Substitutions in a nanobody against a Bacillaceae DUF4825 protein

A loop serine, with acidic residues close by on both sides, marked the site where this nanobody met its target, a DUF4825 domain-containing protein from Bacillaceae. All structures and binding effects described here were computed, and none was measured.

Target sequence: MLILTLMVLLTGCAANPEKEADITSIEDVSVNTLKENSGTYVGDNSKVQAILQELPGGETIKEIDLSGEMVRVTYGYEKEGKLSESDLNEYWFDGTNVNRKNFYYNAIYLTLLVPNAKEYHFTVDESMVSVSRDKMVAGLSKEFSDFPKGDEIWDRKTVSTFIEEHEGKLTEMATKYQTFFE

Starting nanobody: QVQLQESGGGLVQAGGSLRLSCTTSGFSLTKGAISWFRQAPGEEREFVGAIRLARDSTDYADSVKGRFTISRDNAKNTFYLQMNSLKTEDTAVYYCAKVRFGSGARRVEFVKYWGQGTQVTVSS

Predicted complex (target, then binder):
């Protein structure tokens, strides 16, 4: 009987109401995986996309545009996606500026991992940050005497070691973005 | 089936210790947090502490920092709240909860699943 099949499916669906995808917060990021992406060229679409998907909010990406050596990312709700609109809104607009903290966190790691990207532009609804690589490097170089300079930013071991040694401070700089980058 | 079940509550004298357990099933333990909240009579639920699941990082309310410790046993899908140096002000119903986002570990409004609660009573 179709109703019994539907009831089994409904029971099965009820048994799996929590299959919503989790959204990555800054606190969830594993830099062990991220650091393996050092030395990525902005023109390598698949690698840049993989980096962005591992960063905070990555499950909510609607569009990535890498033209002109800019990393432009639009986040938001997609009707055909696996995430509810309320979950995205609660995540991105939690009253603590997590949207801007995420944007600066992502800019920090793009600066370290994608050295030839010139600018970063992040948008979710009406919230947006646009910041140059030069601005990010200036802020990072001020805080870290060992920030990779010149061709060192392309050396995978140098960048991986830097990330390992400074993960906590890098996170602090993102959460206090006004102090360090604005 | 989603389940969070607290146990280990009871009556204890001030200065004493108690360990609460939260056994979980039916949801992912890879992101977000397992958080502890408490509610005294006539009050709102307040944050006690959390363990963020991706990296096992802990966070505590100032009122319990240094006295309470959260740990997990992955083999048993169980989380513990060790409460030491208990005060009468710690008397409450204690709830474990699954919080959807690690950034929201302190936020009652971001709890996805609540346990049923266990009573802790600290006598003077």
């Amino acid at each position: 009987m179709l109703i019994l099949t539907l009831m089994v499916l409904l029971t099965g669906c009820a048994a799996n109401p929590e299959k919503e995808a989790d959204i990555t917060s800054i606190e969830d990021v594993s830099v062990n995986t991220l650091k393996e992406n050092s030395g990525t060229y902005v023109g390598d679409n698949s690698k840049v996309q993989a980096i962005l998907q591992e960063l905070p909010g990555g499950e909510t990406i609607k569009e990535i545009d890498l033209s002109g050596e800019m990393v432009r990312v639009t986040y938001g709700y997609e009707k055909e996606g696996k995430l509810s609109e309320s979950d995205l809104n609660e995540y991105w607009f939690d009253g603590t500026n997590v949207n801007r903290k995420n944007f600066y966190y992502n800019a920090i790691y793009l600066t370290l991992l994608v050295p030839n990207a010139k600018e970063y532009h992040f948008t979710v609804d009406e919230s947006m940050v646009s910041v140059s690589r030069d601005k990010m490097v200036a802020g990072l170089s001020k805080e870290f005497s060992d920030f990779p300079k010149g061709d060192e930013i392309w050396d995978r071991k140098t960048v991986s070691t830097f990330i390992e040694e400074h993960e906590g401070k890098l996170t602090e700089m993102a959460t206090k973005y006004q102090t360090f980058f604005e | 089936q989603v389940q969070l079940q607290e146990s280990g509550g009871g009556l204890v004298q001030a200065g004493g210790s108690l360990r609460l357990s939260c056994t979980t099933s039916g949801f992912s333990l890879t992101k977000g947090a397992i958080s502890w909240f408490r509610q005294a009579p006539g009050e709102e639920r307040e944050f006690v502490g959390a363990i963020r699941l991706a990296r096992d990082s802990t966070d505590y309310a100032d009122s319990v920092k240094g006295r309470f410790t959260i740990s997990r046993d992955n083999a048993k899908n169980t989380f513990y709240l060790q409460m030491n140096s208990l005060k009468t002000e710690d008397t409450a119903v204690y709830y474990c909860a699954k919080v959807r986002f690690g950034s929201g570990a302190r936020r009652v409004e971001f709890v996805k699943y609540w346990g049923q609660g266990t009573q802790v009573t600290v006598s003077s």

Numbering runs sequentially along each chain and follows no antibody scheme. In the starting model, the nanobody's CDR3 hydrogen-bonded to that serine, Ser25, through Gly102 and Ser103, while its Phe101 and Phe110 lay against the target's stretch from Glu90 to Asp94. Nanobody Lys31, Arg55, Arg100 and Lys112 formed salt bridges with target Glu59, Glu167, Asp87 and Glu20, respectively. Each variant was made from, and compared with, the working design, meaning the best one so far.

The binder bearing Gly102Asp in CDR3 was predicted to stick to the target far worse than the starting design. The glycine's backbone had bonded to target Ser25, and the variant could not be placed reliably. A carboxylate so near target Glu27 and Asp28 was probably repelled.

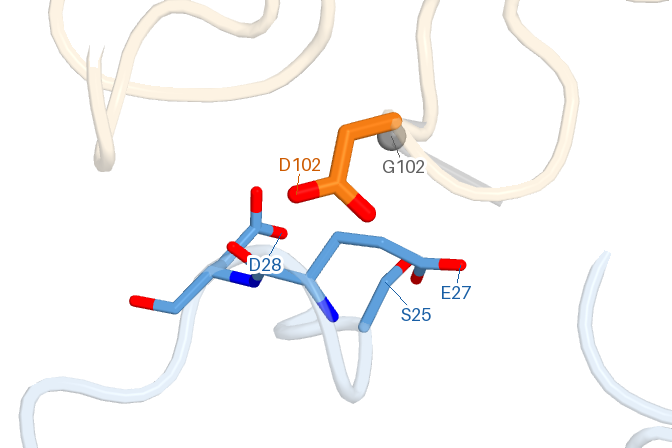
Gly102Asp overlaid on the earlier pose, with the old residue gray, the new side chain orange, and target Ser25, Glu27 and Asp28 blue. In every panel, a dashed line is a polar contact in that particular model; the text goes by what most predictions agree on, which may be fewer bonds.

Under Lys112Arg in CDR3, predicted binding was essentially unaffected. Arginine kept the salt bridge to target Glu20 and also rested against it, while nanobody Tyr113 gained a hydrogen bond to the same glutamate. Either positive side chain seemed to serve, and lysine stayed.

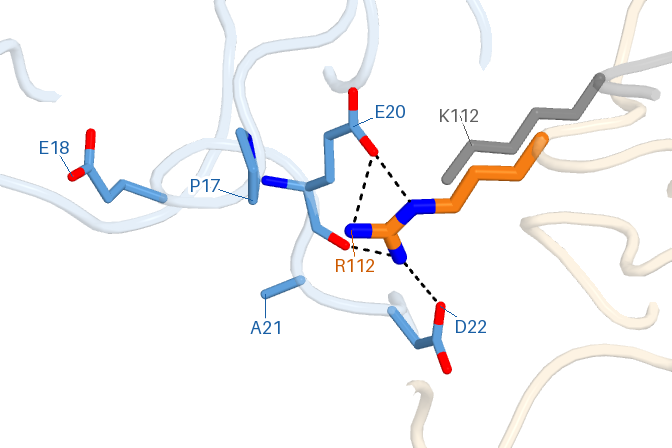
Lys112Arg beside target Glu18, Glu20 and Asp22.

Upon Tyr113His, the complex was predicted to form about as readily. This CDR3 tyrosine had no consistent target contact in the working design, and histidine only grazed target Glu20, so little was gained or lost. Tyrosine was retained.

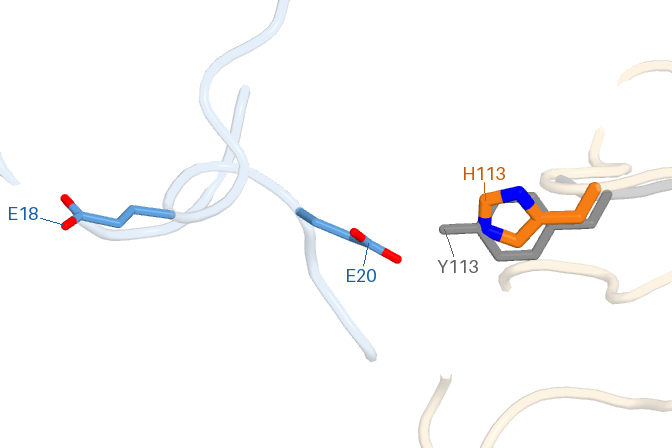
Tyr113His with target Glu18 and Glu20.

The binder bearing Phe27Tyr + Lys112Glu was expected to stick far worse than the working design, and it had no dependable pose. Phe27, in CDR1, had made no lasting contact, whereas Lys112 had paired with target Glu20. The charge reversal was the likelier cause, although neither substitution was tested alone.

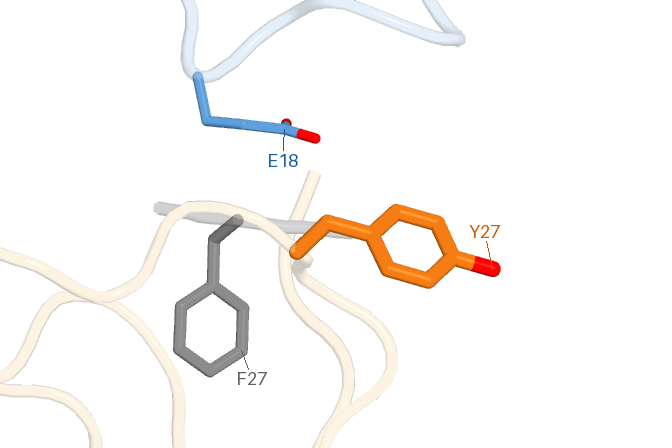
Phe27Tyr overlaid on the earlier pose, with target Glu18.

Under Lys31Tyr in CDR1, modelled binding was worse. Lysine had leaned on target Asp22, hydrogen-bonded to Thr24 and formed a salt bridge with Glu59. Tyrosine touched Asp22 and Thr24 but made neither polar interaction, and nanobody Ser103 lost a hydrogen bond to target Ser25. Aromatic bulk apparently could not replace the charged amine.

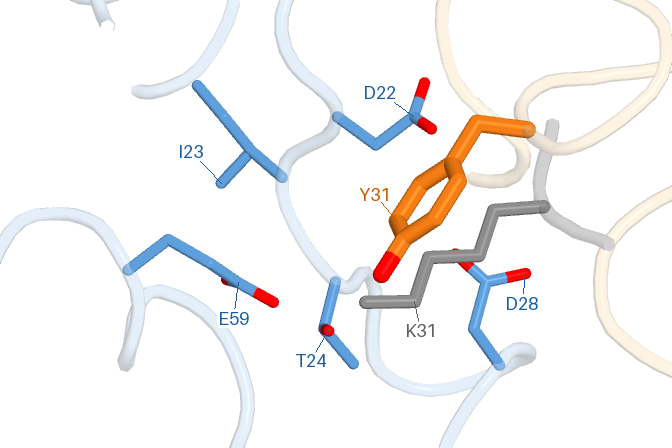
Lys31Tyr among target Asp22, Thr24 and Glu59.

Upon Lys31Asp, the complex was computed to form far less readily. No trustworthy pose emerged, but an acid in place of the lysine would presumably both forfeit the salt bridge and repel target Asp22 and Glu59.

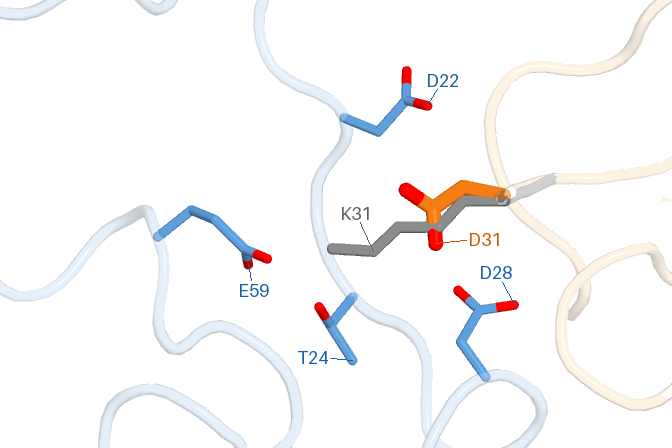
Lys31Asp overlaid on the earlier pose, near target Asp22, Thr24 and Glu59.

The binder bearing Ala54Arg in CDR2 was predicted to stick far worse. Alanine had sat against target Asp28, and the variant found no convincing fit. Arginine might look attractive beside an aspartate, but there was probably too little room for it.

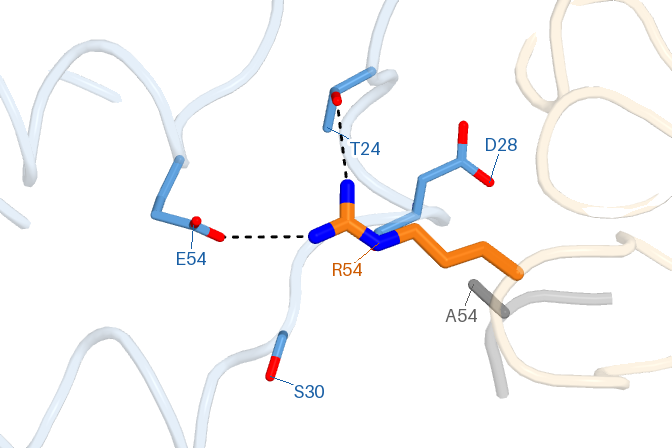
Ala54Arg with target Thr24, Asp28, Ser30 and Glu54.

Under Ser103His in CDR3, predicted binding was better, and this variant became the working design. Histidine preserved the serine's backbone and side-chain hydrogen bonds to target Ser25. It also nestled against Ser25, Tyr91, Asp94 and Val98 and bonded to the backbone of Tyr91. Elsewhere, nanobody Ser28 gained a hydrogen bond to target Asp22, and Arg100 stopped packing against target Asp87. The ring seemed to fill space that serine had left empty without sacrificing polar contacts.

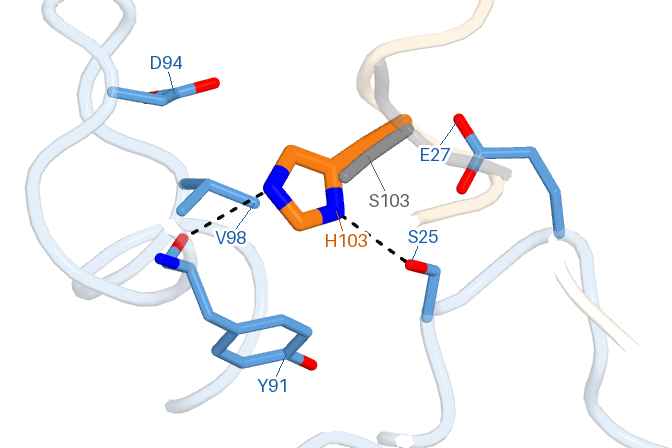
Ser103His among target Ser25, Tyr91, Asp94 and Val98.

Upon His103Lys, the modelled complex formed less readily. Lysine kept the backbone bond to target Ser25 and much of the packing, and added a salt bridge to Asp94. However, it lost histidine's side-chain hydrogen bonds to Ser25 and the Tyr91 backbone, which suggested that these were worth more than a charge pair.

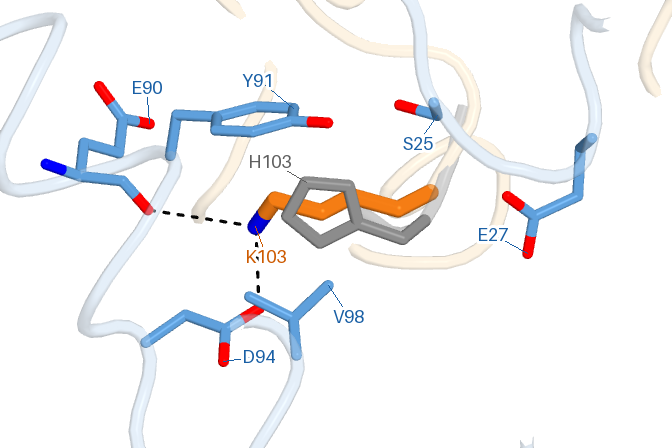
His103Lys with target Ser25, Tyr91, Asp94 and Val98.

The binder bearing His103Gly was expected to stick far worse than the working design, and its placement was uncertain. Glycine offered neither histidine's packing nor even serine's hydroxyl, and it may also have loosened the loop.

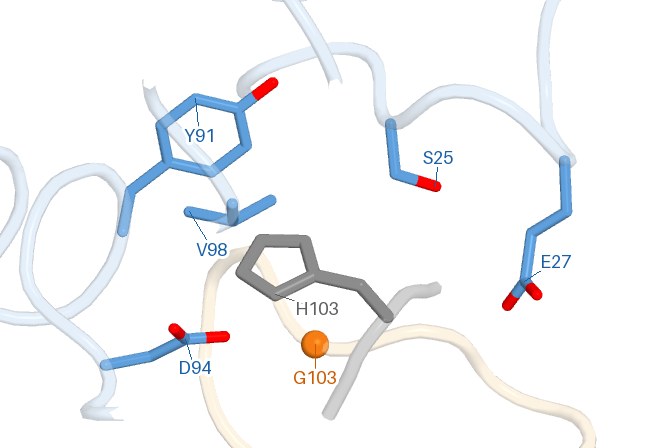
His103Gly near target Ser25, Tyr91, Asp94 and Val98.

Under Arg52Gly in CDR2, computed binding was about the same. The arginine's contact with target Glu27 disappeared, while the backbone of nanobody Gly32 gained a hydrogen bond to target Asp28, perhaps compensating. Arginine stayed in the working design.

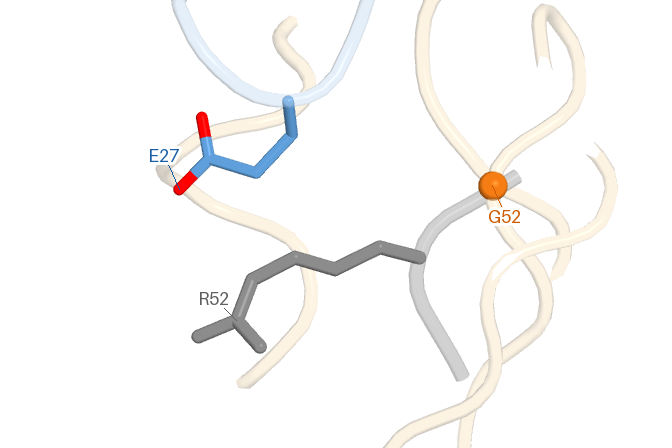
Arg52Gly beside target Glu27.

Upon Gly102Asn, the complex was predicted to form less readily. Asparagine bonded to target Asp28, and nanobody Arg52 and Ser57 gained polar contacts with target Glu27. But positions 102 and 103 both lost their backbone bonds to target Ser25, His103 no longer packed against that serine, and nanobody Ser28 let go of target Asp22. Accommodating the amide apparently pulled CDR3 off its anchor.

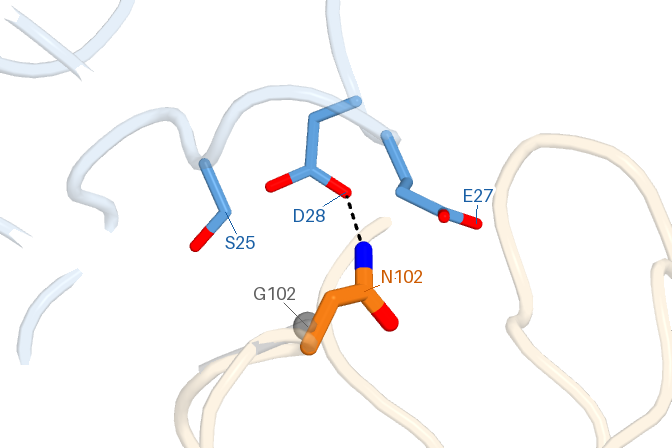
Gly102Asn with target Ser25, Glu27 and Asp28.

The binder bearing Arg55Lys + Gly102Ser was predicted to stick better than the working design, and both substitutions were carried forward. In CDR2, lysine kept arginine's salt bridge to target Glu167, its contact with Asp28 and its bond to the Val29 backbone, losing only the packing against Val29. Ser102 reached target Asp28, as asparagine had, yet preserved the backbone bond to Ser25. A small, neutral side chain plausibly suited that spot, but the gain could not be assigned to either substitution alone.

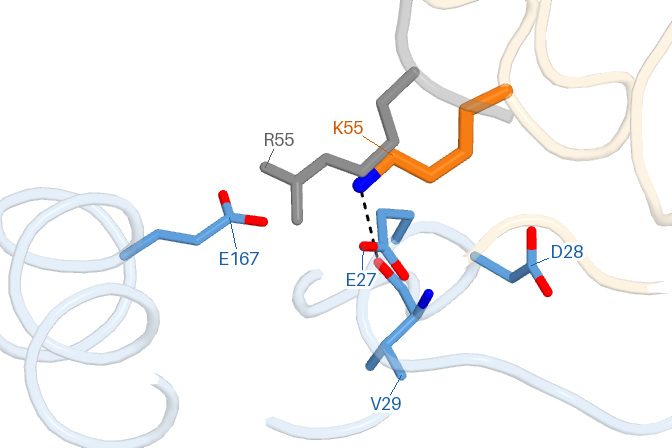
Arg55Lys among target Asp28, Val29 and Glu167.

Under Lys31Pro + Phe101Tyr, modelled binding was worse. Proline still touched target Asp22 but gave up the bonds to Thr24 and Glu59, and nanobody Thr30 lost a hydrogen bond to Asp22. Tyr101 kept phenylalanine's packing against target Ile23, Glu90 and Tyr91, and traded packing against Asp87 for a bond to its backbone. The earlier results at position 31 pointed to the missing lysine, though the tyrosine's own effect remained unknown.

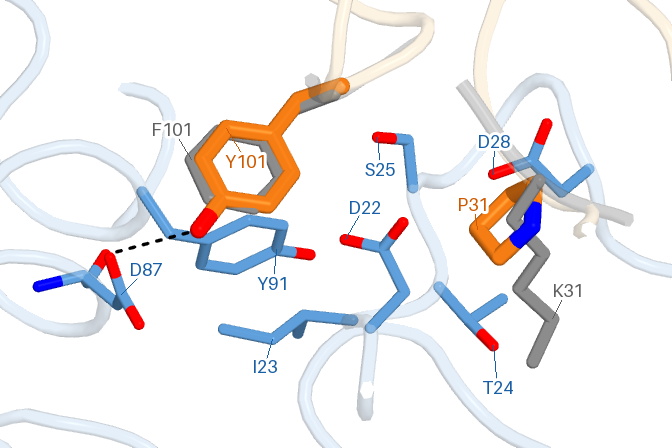
Lys31Pro + Phe101Tyr with target Asp22, Ile23, Thr24, Asp87 and Tyr91.

Upon Arg100His in CDR3, the complex was computed to form far more readily, and the substitution was kept. In the working design, arginine had lain against target Asp87 and formed salt bridges with Asp87 and Glu90. Histidine instead hydrogen-bonded to target Asp22 and paired backbone to backbone with Ile23, and the pose shifted. Nanobody Arg52 went from touching target Glu27 to forming a salt bridge with it, Lys98 paired with target Asp22, and Ser102 settled against Glu27. Nanobody Thr30 lost its bond to Asp22, and Arg107 its salt bridge to target Asp94. The benefit may have come from this whole reseating along the target loop as much as from the histidine's own contacts.

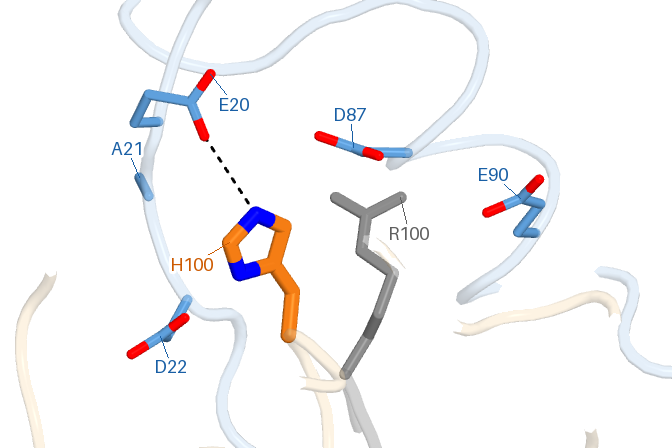
Arg100His with target Glu20, Asp22, Asp87 and Glu90.

The best design overall carried Arg55Lys + Arg100His + Gly102Ser + Ser103His. It was predicted to bind far better than the starting nanobody, with a confidently modelled interface.

Final nanobody: QVQLQESGGGLVQAGGSLRLSCTTSGFSLTKGAISWFRQAPGEEREFVGAIRLAKDSTDYADSVKGRFTISRDNAKNTFYLQMNSLKTEDTAVYYCAKVHFSHGARRVEFVKYWGQGTQVTVSS

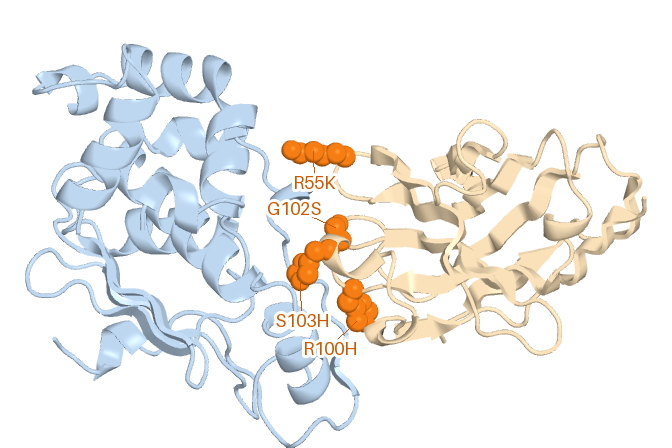
The whole final complex, with the target pale blue, the nanobody pale orange, and the side chains that differ from the start as orange spheres.

Taken together, the predictions favored a CDR3 hydrogen-bonded closely to the target from Asp22 to Asp28. That meant histidine at nanobody position 100, a small neutral residue at 102 that preserved the backbone bond to target Ser25, and histidine at 103 bridging Ser25 and Tyr91. Phe101 and Phe110 supplied aromatic packing around target Glu90, although neither was varied alone.

Around that core, the predictions favored positive side chains where they could reach a target acid: lysine at nanobody position 31, and lysine or arginine at 55 and 112. Positions 52 and 113 tolerated the substitutions tried. The changes to avoid were acids at 31, 102 and probably 112, a long side chain at 54, asparagine at 102 and glycine at 103. Even on this acidic surface, fit and hydrogen bonding appeared to matter more than extra positive charge, since histidine was predicted to outperform both arginine at 100 and lysine at 103.